# Designing a minibinder for a bacterial transposase DDE domain-containing protein

Target sequence: MKKTRFVSSDPELQLRGRLVRSLGALRKMLPGSFVERRRRCGRPNCRCADGQHLHSQYQLSVLAEGKLKTYNVPAAQAELVRHRVGLHRRFEKAAAMISALNLRRWLRQSKPREQ

Starting minibinder: MSAEVAAERLIDFIEDEMENLEEIVDLALQVGMPEEMKAFLRDMIRDFVEEEEDDVEEIREYAKNPREAEEYIAEYREKHAEVLERARELLRRL

Predicted complex (target, then binder):
């Protein structure tokens, strides 16, 4: 049986552990995509009717249960929602970095054949 | 839960995470992580310090009145200013 070393002295494993710990900073993430759309309001006397002074509409689109759901985002919350959707993208990148580190270690130890 | 406890928790959290990021950068430089990892770390540090106003609003949610909230928000902002300077130093090292 291979003896398991205590891994706290390995700087690569320390790095992995600290990357996992930092996921807590992403805890307020929101799913989906944040989209700003420029639109005419439909009123004939509004400045947006000329197509050059469009209103901003903010939307959050989430794929849930196989269906795309779109939510209107109030302008006052637009920056917050944009930020929290960005946190989800950061989480995906963090998971990829941790996985890549684990792959490096597994390849080094196991030396599997590449196909 | 109170605004005082919420602020104390958030102050502790941003200090703990800042210390964690400092160690992450030290370790990443020590083991020679590739540029892709360094770019990720820069983005993570920037995103971390951009949460100030979100945290301030969390403190307000637990306050009994606006005057109470402002006292604890000021304590949080003081700590965040220290954290922001430390984050800027980390970004210079990366």
């Amino acid at each position: 049986m291979k003896k398991t070393r205590f891994v706290s002295s390995d700087p690569e494993l320390q790095l992995r552990g600290r990357l996992v710990r930092s996921l807590g900073a992403l805890r307020k993430m929101l799913p989906g995509s944040f989209v700003e759309r420029r639109r005419r309001c439909g009123r004939p006397n509004c400045r947006c009717a000329d197509g050059q002074h469009l209103h901003s509409q903010y939307q959050l689109s989430v794929l849930a249960e196989g269906k795309l759901k779109t939510y209107n985002v109030p302008a006052a919350q637009a920056e917050l929602v944009r930020h929290r959707v960005g946190l989800h993208r950061r989480f995906e990148k963090a998971a990829a970095m941790i996985s890549a580190l684990n792959l490096r270690r597994w390849l080094r130890q196991s030396k599997p054949r590449e196909q | 839960m109170s605004a005082e406890v919420a602020a104390e928790r958030l102050i502790d959290f941003i200090e703990d995470e800042m210390e964690n990021l400092e160690e992450i950068v030290d370790l990443a430089l020590q083991v020679g992580m590739p540029e892709e990892m360094k770019a990720f770390l820069r983005d993570m540090i920037r995103d971390f310090v951009e949460e100030e106003e979100d945290d301030v609003e969390e403190i307000r949610e637990y306050a009994k009145n606006p005057r109470e909230a402002e006292e604890y928000i000021a304590e949080y902002r003081e700590k965040h200013a220290e954290v922001l300077e430390r984050a800027r130093e980390l970004l210079r090292r990366l």

All structures and binding outcomes here are model predictions rather than measurements.

## Binder helix 1 and the acidic end of helix 2

Round 1. Binder Leu27 packs against target Pro11, Gln14 and Leu15, while Ala28 grazes Leu15. Is L27A/A28Q tolerated without loss of affinity?

Result: No, predicted affinity falls sharply. The model cannot place the binder reliably. Alanine probably leaves this nonpolar patch uncovered, though the larger glutamine may also crowd it.

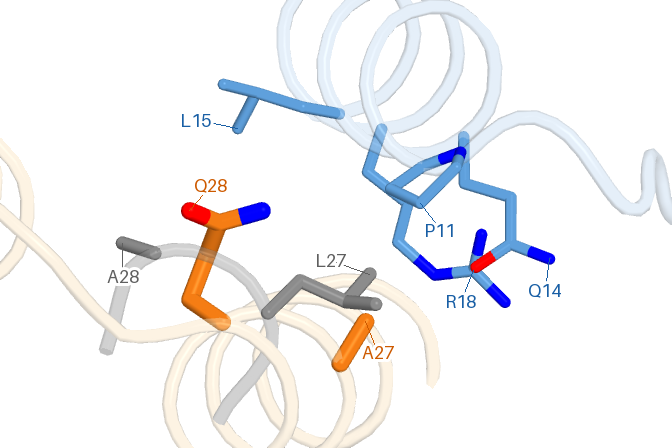
L27A/A28Q beside target Pro11, Gln14, Leu15 and Arg18, with old side chains gray, new ones orange and target residues blue. The close-ups each come from a single predicted structure, whose polar contacts are dashed; the text goes by what most predictions agree on, which may be fewer bonds.

Round 2. Binder Glu51 rests on target His83, and Glu58 forms a salt bridge with target Lys28. Does E51K/E58Q strengthen or weaken the complex?

Result: It greatly weakens the modelled complex. No dependable binding mode emerges. Reversing one negative charge and removing another likely suits this basic surface poorly.

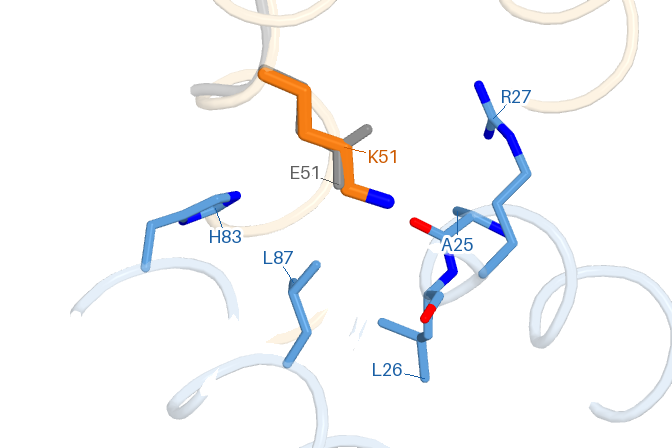
E51K laid onto the earlier pose, near target Arg27, His83 and Leu87.

Round 3. Binder Glu19 has no lasting target contact, and Glu51 lies against target His83. How does E19D/E51I rate for binding?

Result: Harmful, most likely, by the prediction. Asp19 stays clear of the target, and Ile51 only brushes His83. Losing the acid at 51 may be responsible, but aspartate at 19 also favors a helix less than glutamate.

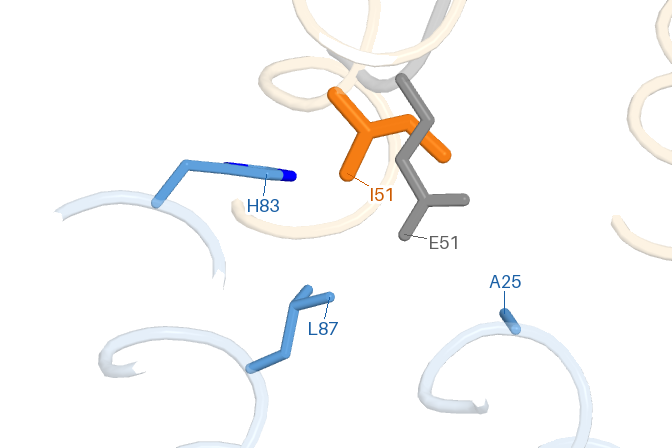
E51I near target Ala25, His83 and Leu87.

Round 4. Binder Phe48 makes no steady contact. Asp54 pairs with target Lys28 and Arg84 and touches Leu80. Is F48W/D54I tolerated?

Result: No, predicted affinity drops. Trp48 reaches target Arg90 and Ile54 packs on target Leu80 and His83, but both salt bridges disappear. The new packing may not repay that loss, or the bulky tryptophan may disturb the fit.

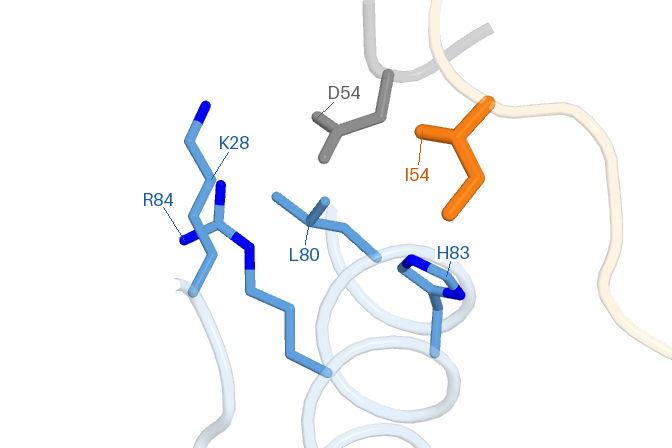
D54I among target Lys28, Leu80, His83 and Arg84.

Round 5. Binder Leu27 covers target Pro11, Gln14 and Leu15, and Glu58 pairs with target Lys28. Does L27E/E58I strengthen or weaken the complex?

Result: It weakens the predicted complex severely. The binder has no reliable placement. A charge on a nonpolar patch and the removal of a salt bridge are both plausible causes.

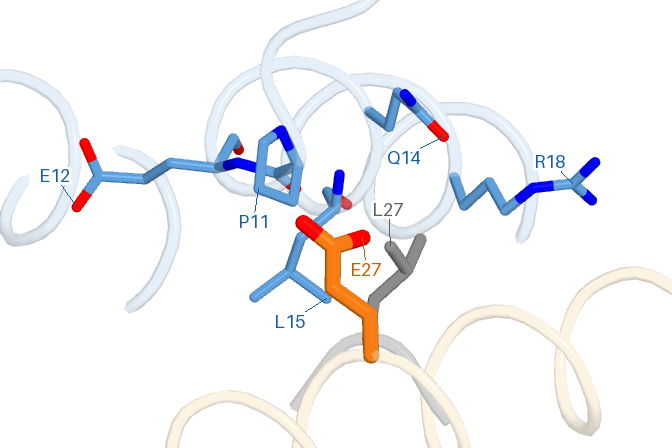
L27E laid onto the earlier pose, near target Pro11, Gln14 and Leu15.

Round 6. Binder Glu17 touches target Ser22 and Ala25. Asn20 hydrogen-bonds to the backbone and side chain of target Arg18 and packs against Arg21. How does E17L/N20F rate?

Result: Very harmful, most likely. The model finds no convincing complex. Phenylalanine cannot reproduce asparagine's hydrogen bonds and may be too large, while leucine removes another polar group.

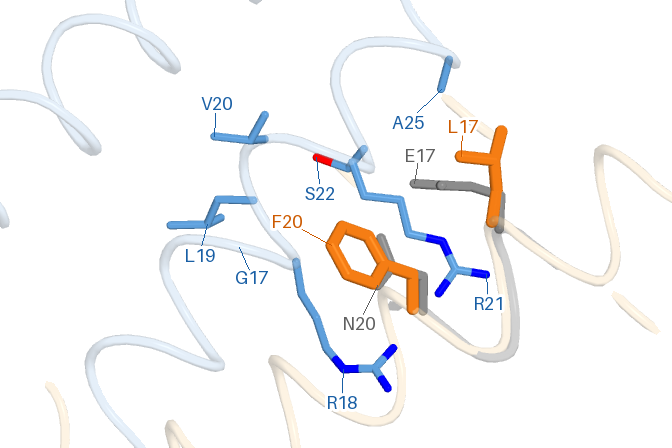
E17L/N20F laid onto the earlier pose, near target Arg18, Arg21, Ser22 and Ala25.

## Around target His83 and Arg21

Round 7. Binder Glu51 contacts target His83, while Asp54 bridges to target Lys28 and Arg84 and touches Leu80. Is E51D/D54F tolerated?

Result: Yes, and predicted affinity even improves, making this the baseline. Asp51 forms a salt bridge with target Arg90, and Phe54 packs on target Glu79 and His83. Binder Asp43 also gains a salt bridge to target Lys93. An acid at 51 and a broad ring at 54 apparently outweigh the lost bridges, though their shares are unresolved.

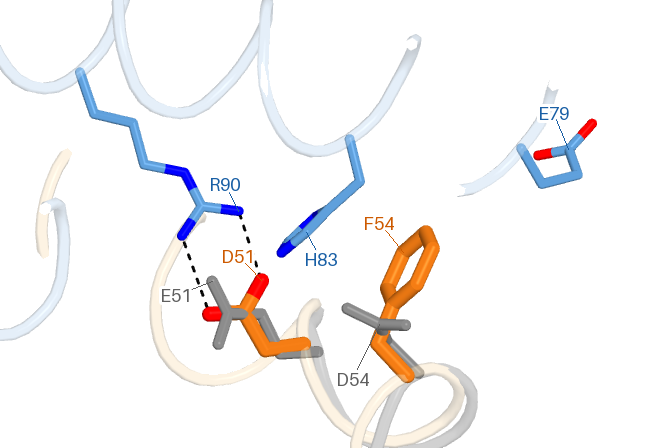
E51D/D54F near target Glu79, His83 and Arg90, with the old binder laid onto the new pose.

Round 8. Binder Phe54 lies against target Glu79 and His83. Does F54Q strengthen or weaken the complex?

Result: It weakens it in the model. Gln54 keeps only the His83 contact. This single change suggests that the aromatic ring itself contributes, probably by covering more surface than a flexible amide.

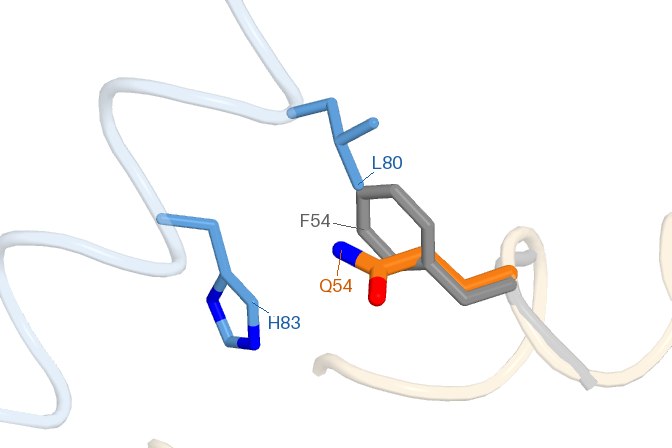
F54Q near target Leu80 and His83, with the old binder laid onto the new pose.

Round 9. Binder Asn20 hydrogen-bonds to target Arg18 and touches Arg21, while Met37 packs on target Met97 and Ala100. How does N20M/M37A rate?

Result: Strongly harmful, the model suggests. No trustworthy pose remains. As in round 6, a nonpolar residue replaces the hydrogen-bonding amide, but the packing lost at 37 could matter as much.

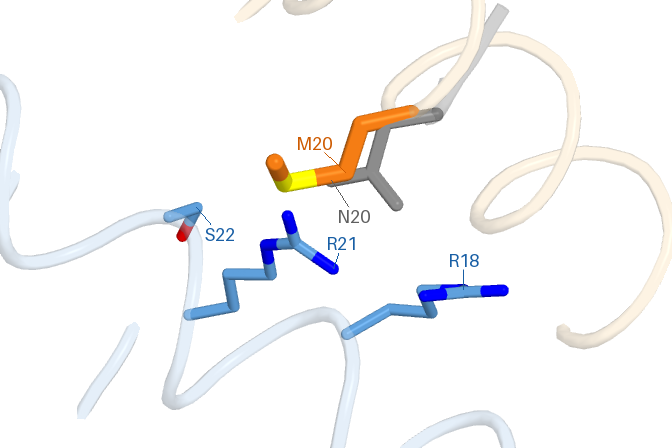
N20M beside target Arg18, Arg21 and Ser22.

Round 10. Binder Asp16 only grazes target Arg21. Is D16N tolerated?

Result: Yes, with predicted affinity about unchanged, and the baseline stays as it is. Asn16 grazes Arg21 too, so the charge here seems dispensable. Elsewhere, binder Asp51 gains a hydrogen bond to target His83 while Glu17 loses one to target Ser22.

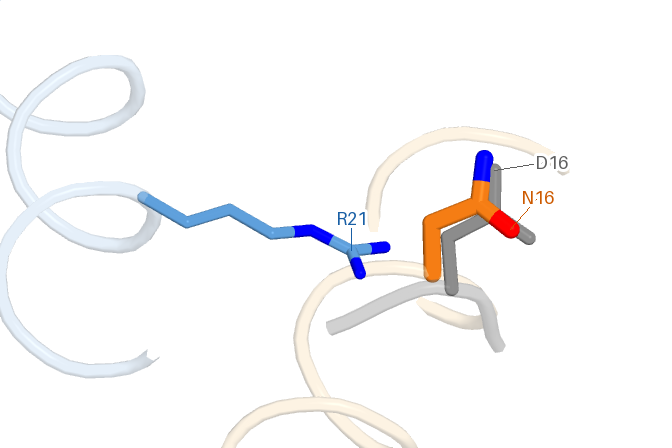
D16N beside target Arg21.

## The margins of the interface

Round 11. Binder Glu57, in helix 2, has no persistent target contact. Does E57V strengthen or weaken the complex?

Result: It strengthens the predicted complex and is carried forward. Val57 makes no steady contact either. Binder Met33 and Glu36 gain packing on target Glu12 and Met97, respectively, while a few polar contacts vanish elsewhere. The contacts do not clearly explain the gain.

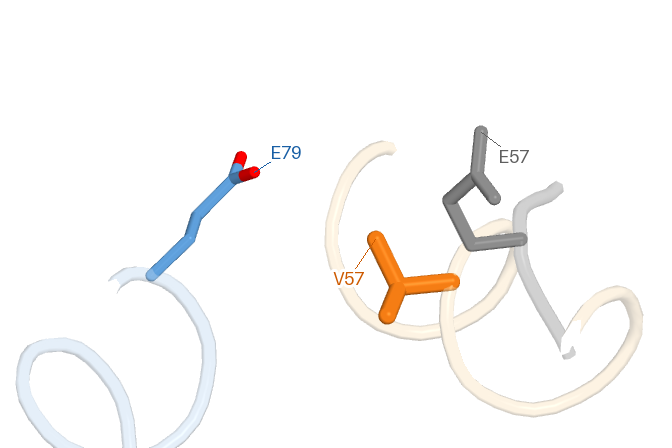
E57V near target Glu79.

Round 12. Neither binder Glu50, in helix 2, nor Glu75, in helix 3, steadily touches the target. How does E50P/E75K rate?

Result: Very harmful, going by the prediction. Neither new residue engages the target, yet distant contacts shift, and binder Glu17 loses target Ser22. Proline probably distorts helix 2, although added positive charge may also be unwelcome.

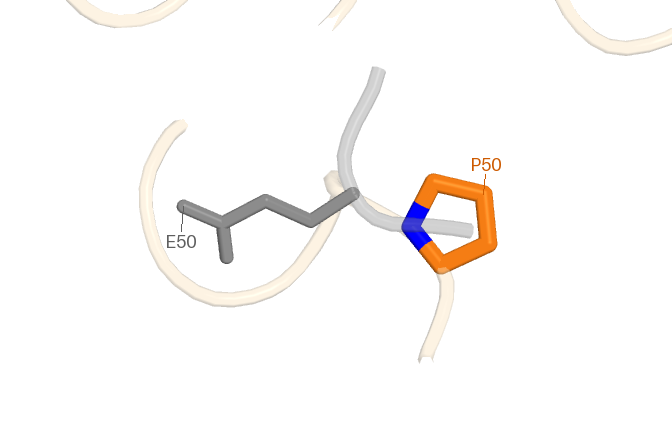
E50P, with no target residue close enough to be drawn.

Round 13. Binder Val31 packs on target Pro11 and Glu12, and Met44 brushes target Leu19 and Ser22. Is V31L/M44L tolerated?

Result: Yes, and computed affinity rises, so both changes join the baseline. Leu31 adds target Leu15 to its contacts. Leu44 packs on target Arg90, as binder Phe40 and Asp43 now do, although Asp51 loses its salt bridge there. Fuller packing at either site could explain the improvement.

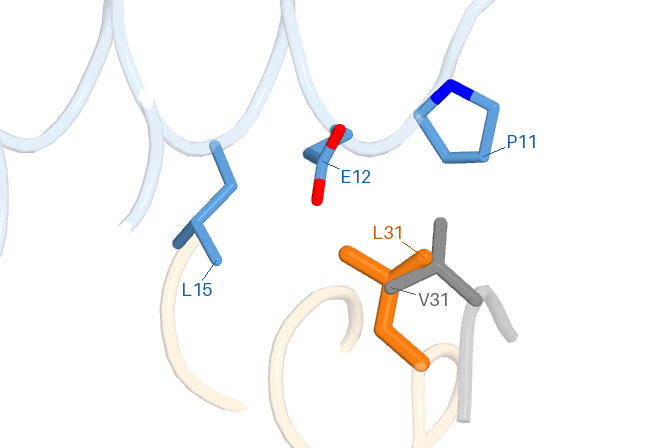
V31L against target Pro11, Glu12 and Leu15.

## Binder helix 1, the loop and the start of helix 2

Round 14. Binder Asp16 grazes target Arg21. Glu17 hydrogen-bonds to target Ser22 and packs on Ser22 and Ala25. Does D16V/E17D strengthen or weaken the complex?

Result: It weakens the modelled complex. Val16 still grazes Arg21, but Asp17 merely brushes Ala25. Binder Phe13 also loses target Gly24 and Ala25, and Asn20 loses its bond to Ser22. Aspartate is probably too short here, and both new residues are poor helix formers.

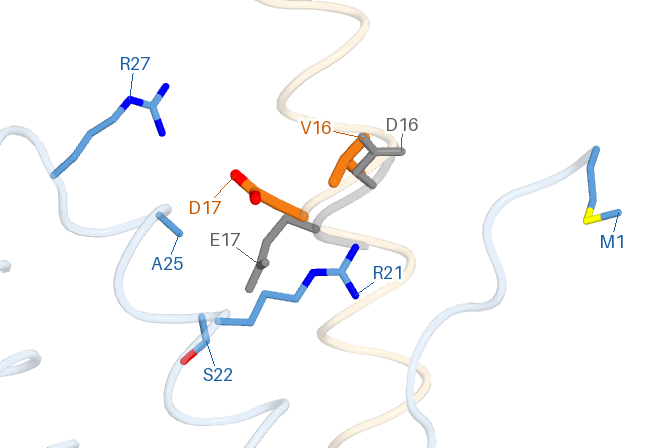
D16V/E17D near target Arg21, Ser22, Ala25 and Arg27.

Round 15. Binder Met33, in the loop, packs on target Leu15 and Leu101, and Glu36 lies against target Met97. How does M33G/E36A rate?

Result: Severely harmful, most likely, in the model. Gly33 has no steady contact, and Ala36 hardly reaches Met97. Trimming both side chains probably exposes a hydrophobic patch, and glycine may loosen the loop.

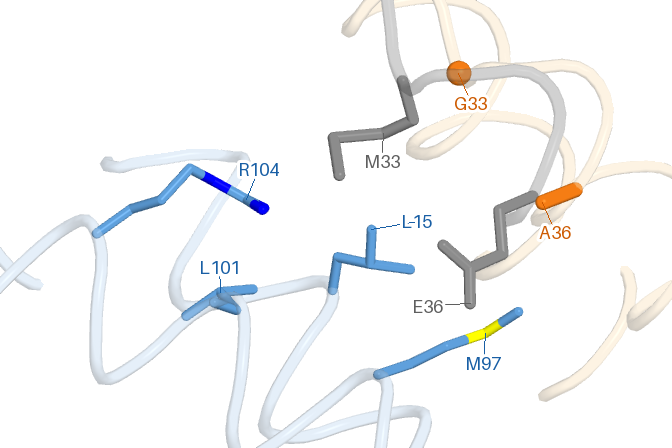
M33G/E36A near target Leu15, Met97 and Leu101.

Round 16. Binder Glu17 bonds to target Ser22 and touches Ala25, while Leu41 lightly contacts target Leu19. Is E17M/L41D tolerated?

Result: No, predicted affinity plunges. The model cannot settle on a binding mode. Methionine gives up the hydrogen bond, and aspartate likely brings a charge into nonpolar surroundings.

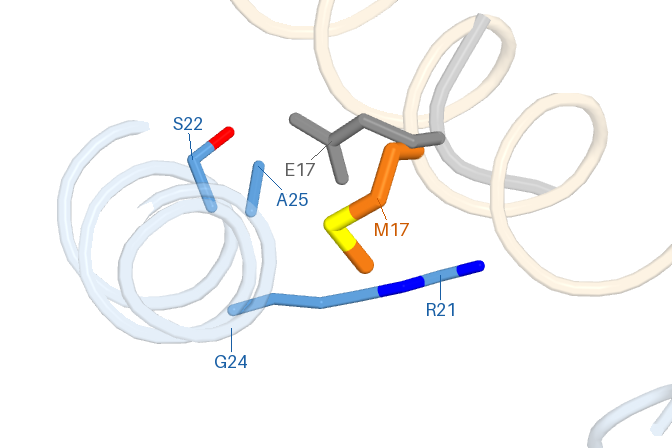
E17M laid onto the earlier pose, near target Arg21, Ser22 and Ala25.

Round 17. Binder Phe13 packs on target Gly24, Ala25 and Arg27, and Leu31 on target Pro11, Glu12 and Leu15. Does F13M/L31R strengthen or weaken the complex?

Result: It weakens the predicted complex drastically. No credible placement is found. Arginine may suit Pro11 and Leu15 poorly despite the nearby Glu12, and methionine lacks phenylalanine's flat face.

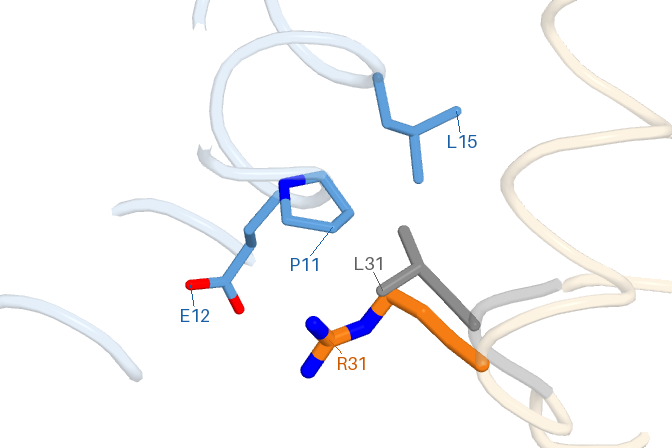
L31R near target Pro11, Glu12 and Leu15.

Round 18. Binder Met37 packs against target Met97. How does M37R rate?

Result: Highly harmful, the prediction indicates. Arg37 still touches Met97, but binder Met33 shifts from target Leu101 to Met97, and Glu36 loses its contact. This lone change suggests that the hydrophobic site accommodates a positive charge badly, even when the contact survives.

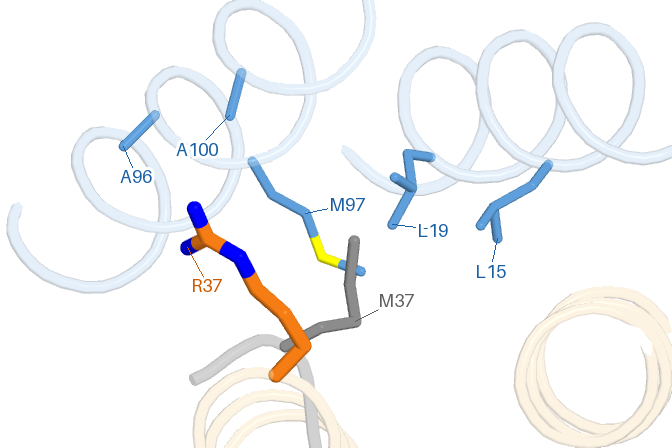
M37R among target Leu15, Leu19, Met97 and Ala100.

## The whole interface

The best design comes from round 13 and carries V31L/M44L/E51D/D54F/E57V. It is predicted to bind far better than the starting design, with a confidently modelled interface.

Final sequence: MSAEVAAERLIDFIEDEMENLEEIVDLALQLGMPEEMKAFLRDLIRDFVEDEEFDVVEIREYAKNPREAEEYIAEYREKHAEVLERARELLRRL

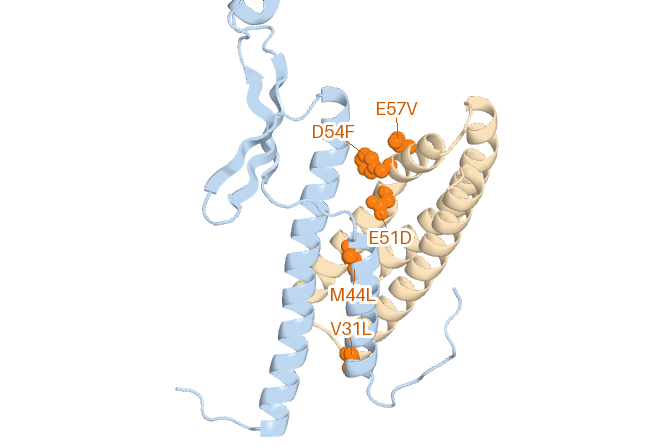
The final complex, with the target pale blue, the binder pale orange and side chains that differ from the start as orange spheres.

The predictions favor nonpolar cover for the target patch formed by Pro11, Leu15, Leu19, Met97 and Leu101. Binder Ile24, Leu27, Leu31, Met33, Met37 and Phe40 supply it. Designs that shrink or charge residues in this group fare badly, with the cleanest evidence at position 37.

Beside target Arg18 and Ser22, the models prefer polar side chains with the right reach: binder Asn20 and Glu17. Binder Phe13 continues the interface over target Gly24 and Ala25. These positions are only changed in pairs, so their individual importance is an inference.

Along helix 2, the favored design meets the basic target with acids. Binder Asp43 and Asp47 pair with target Arg90, Asp51 hydrogen-bonds to target His83, and Glu58 pairs with target Lys28. Packing complements them, with binder Leu44 on Arg90 and an aromatic Phe54 on target Glu79, Leu80 and His83. Valine is preferred to glutamate at binder position 57 for reasons that remain unclear.

The predictions argue against charges in the hydrophobic patch, nonpolar replacements at binder positions 17 and 20, loss of the acids at 51 and 58, and proline within helix 2.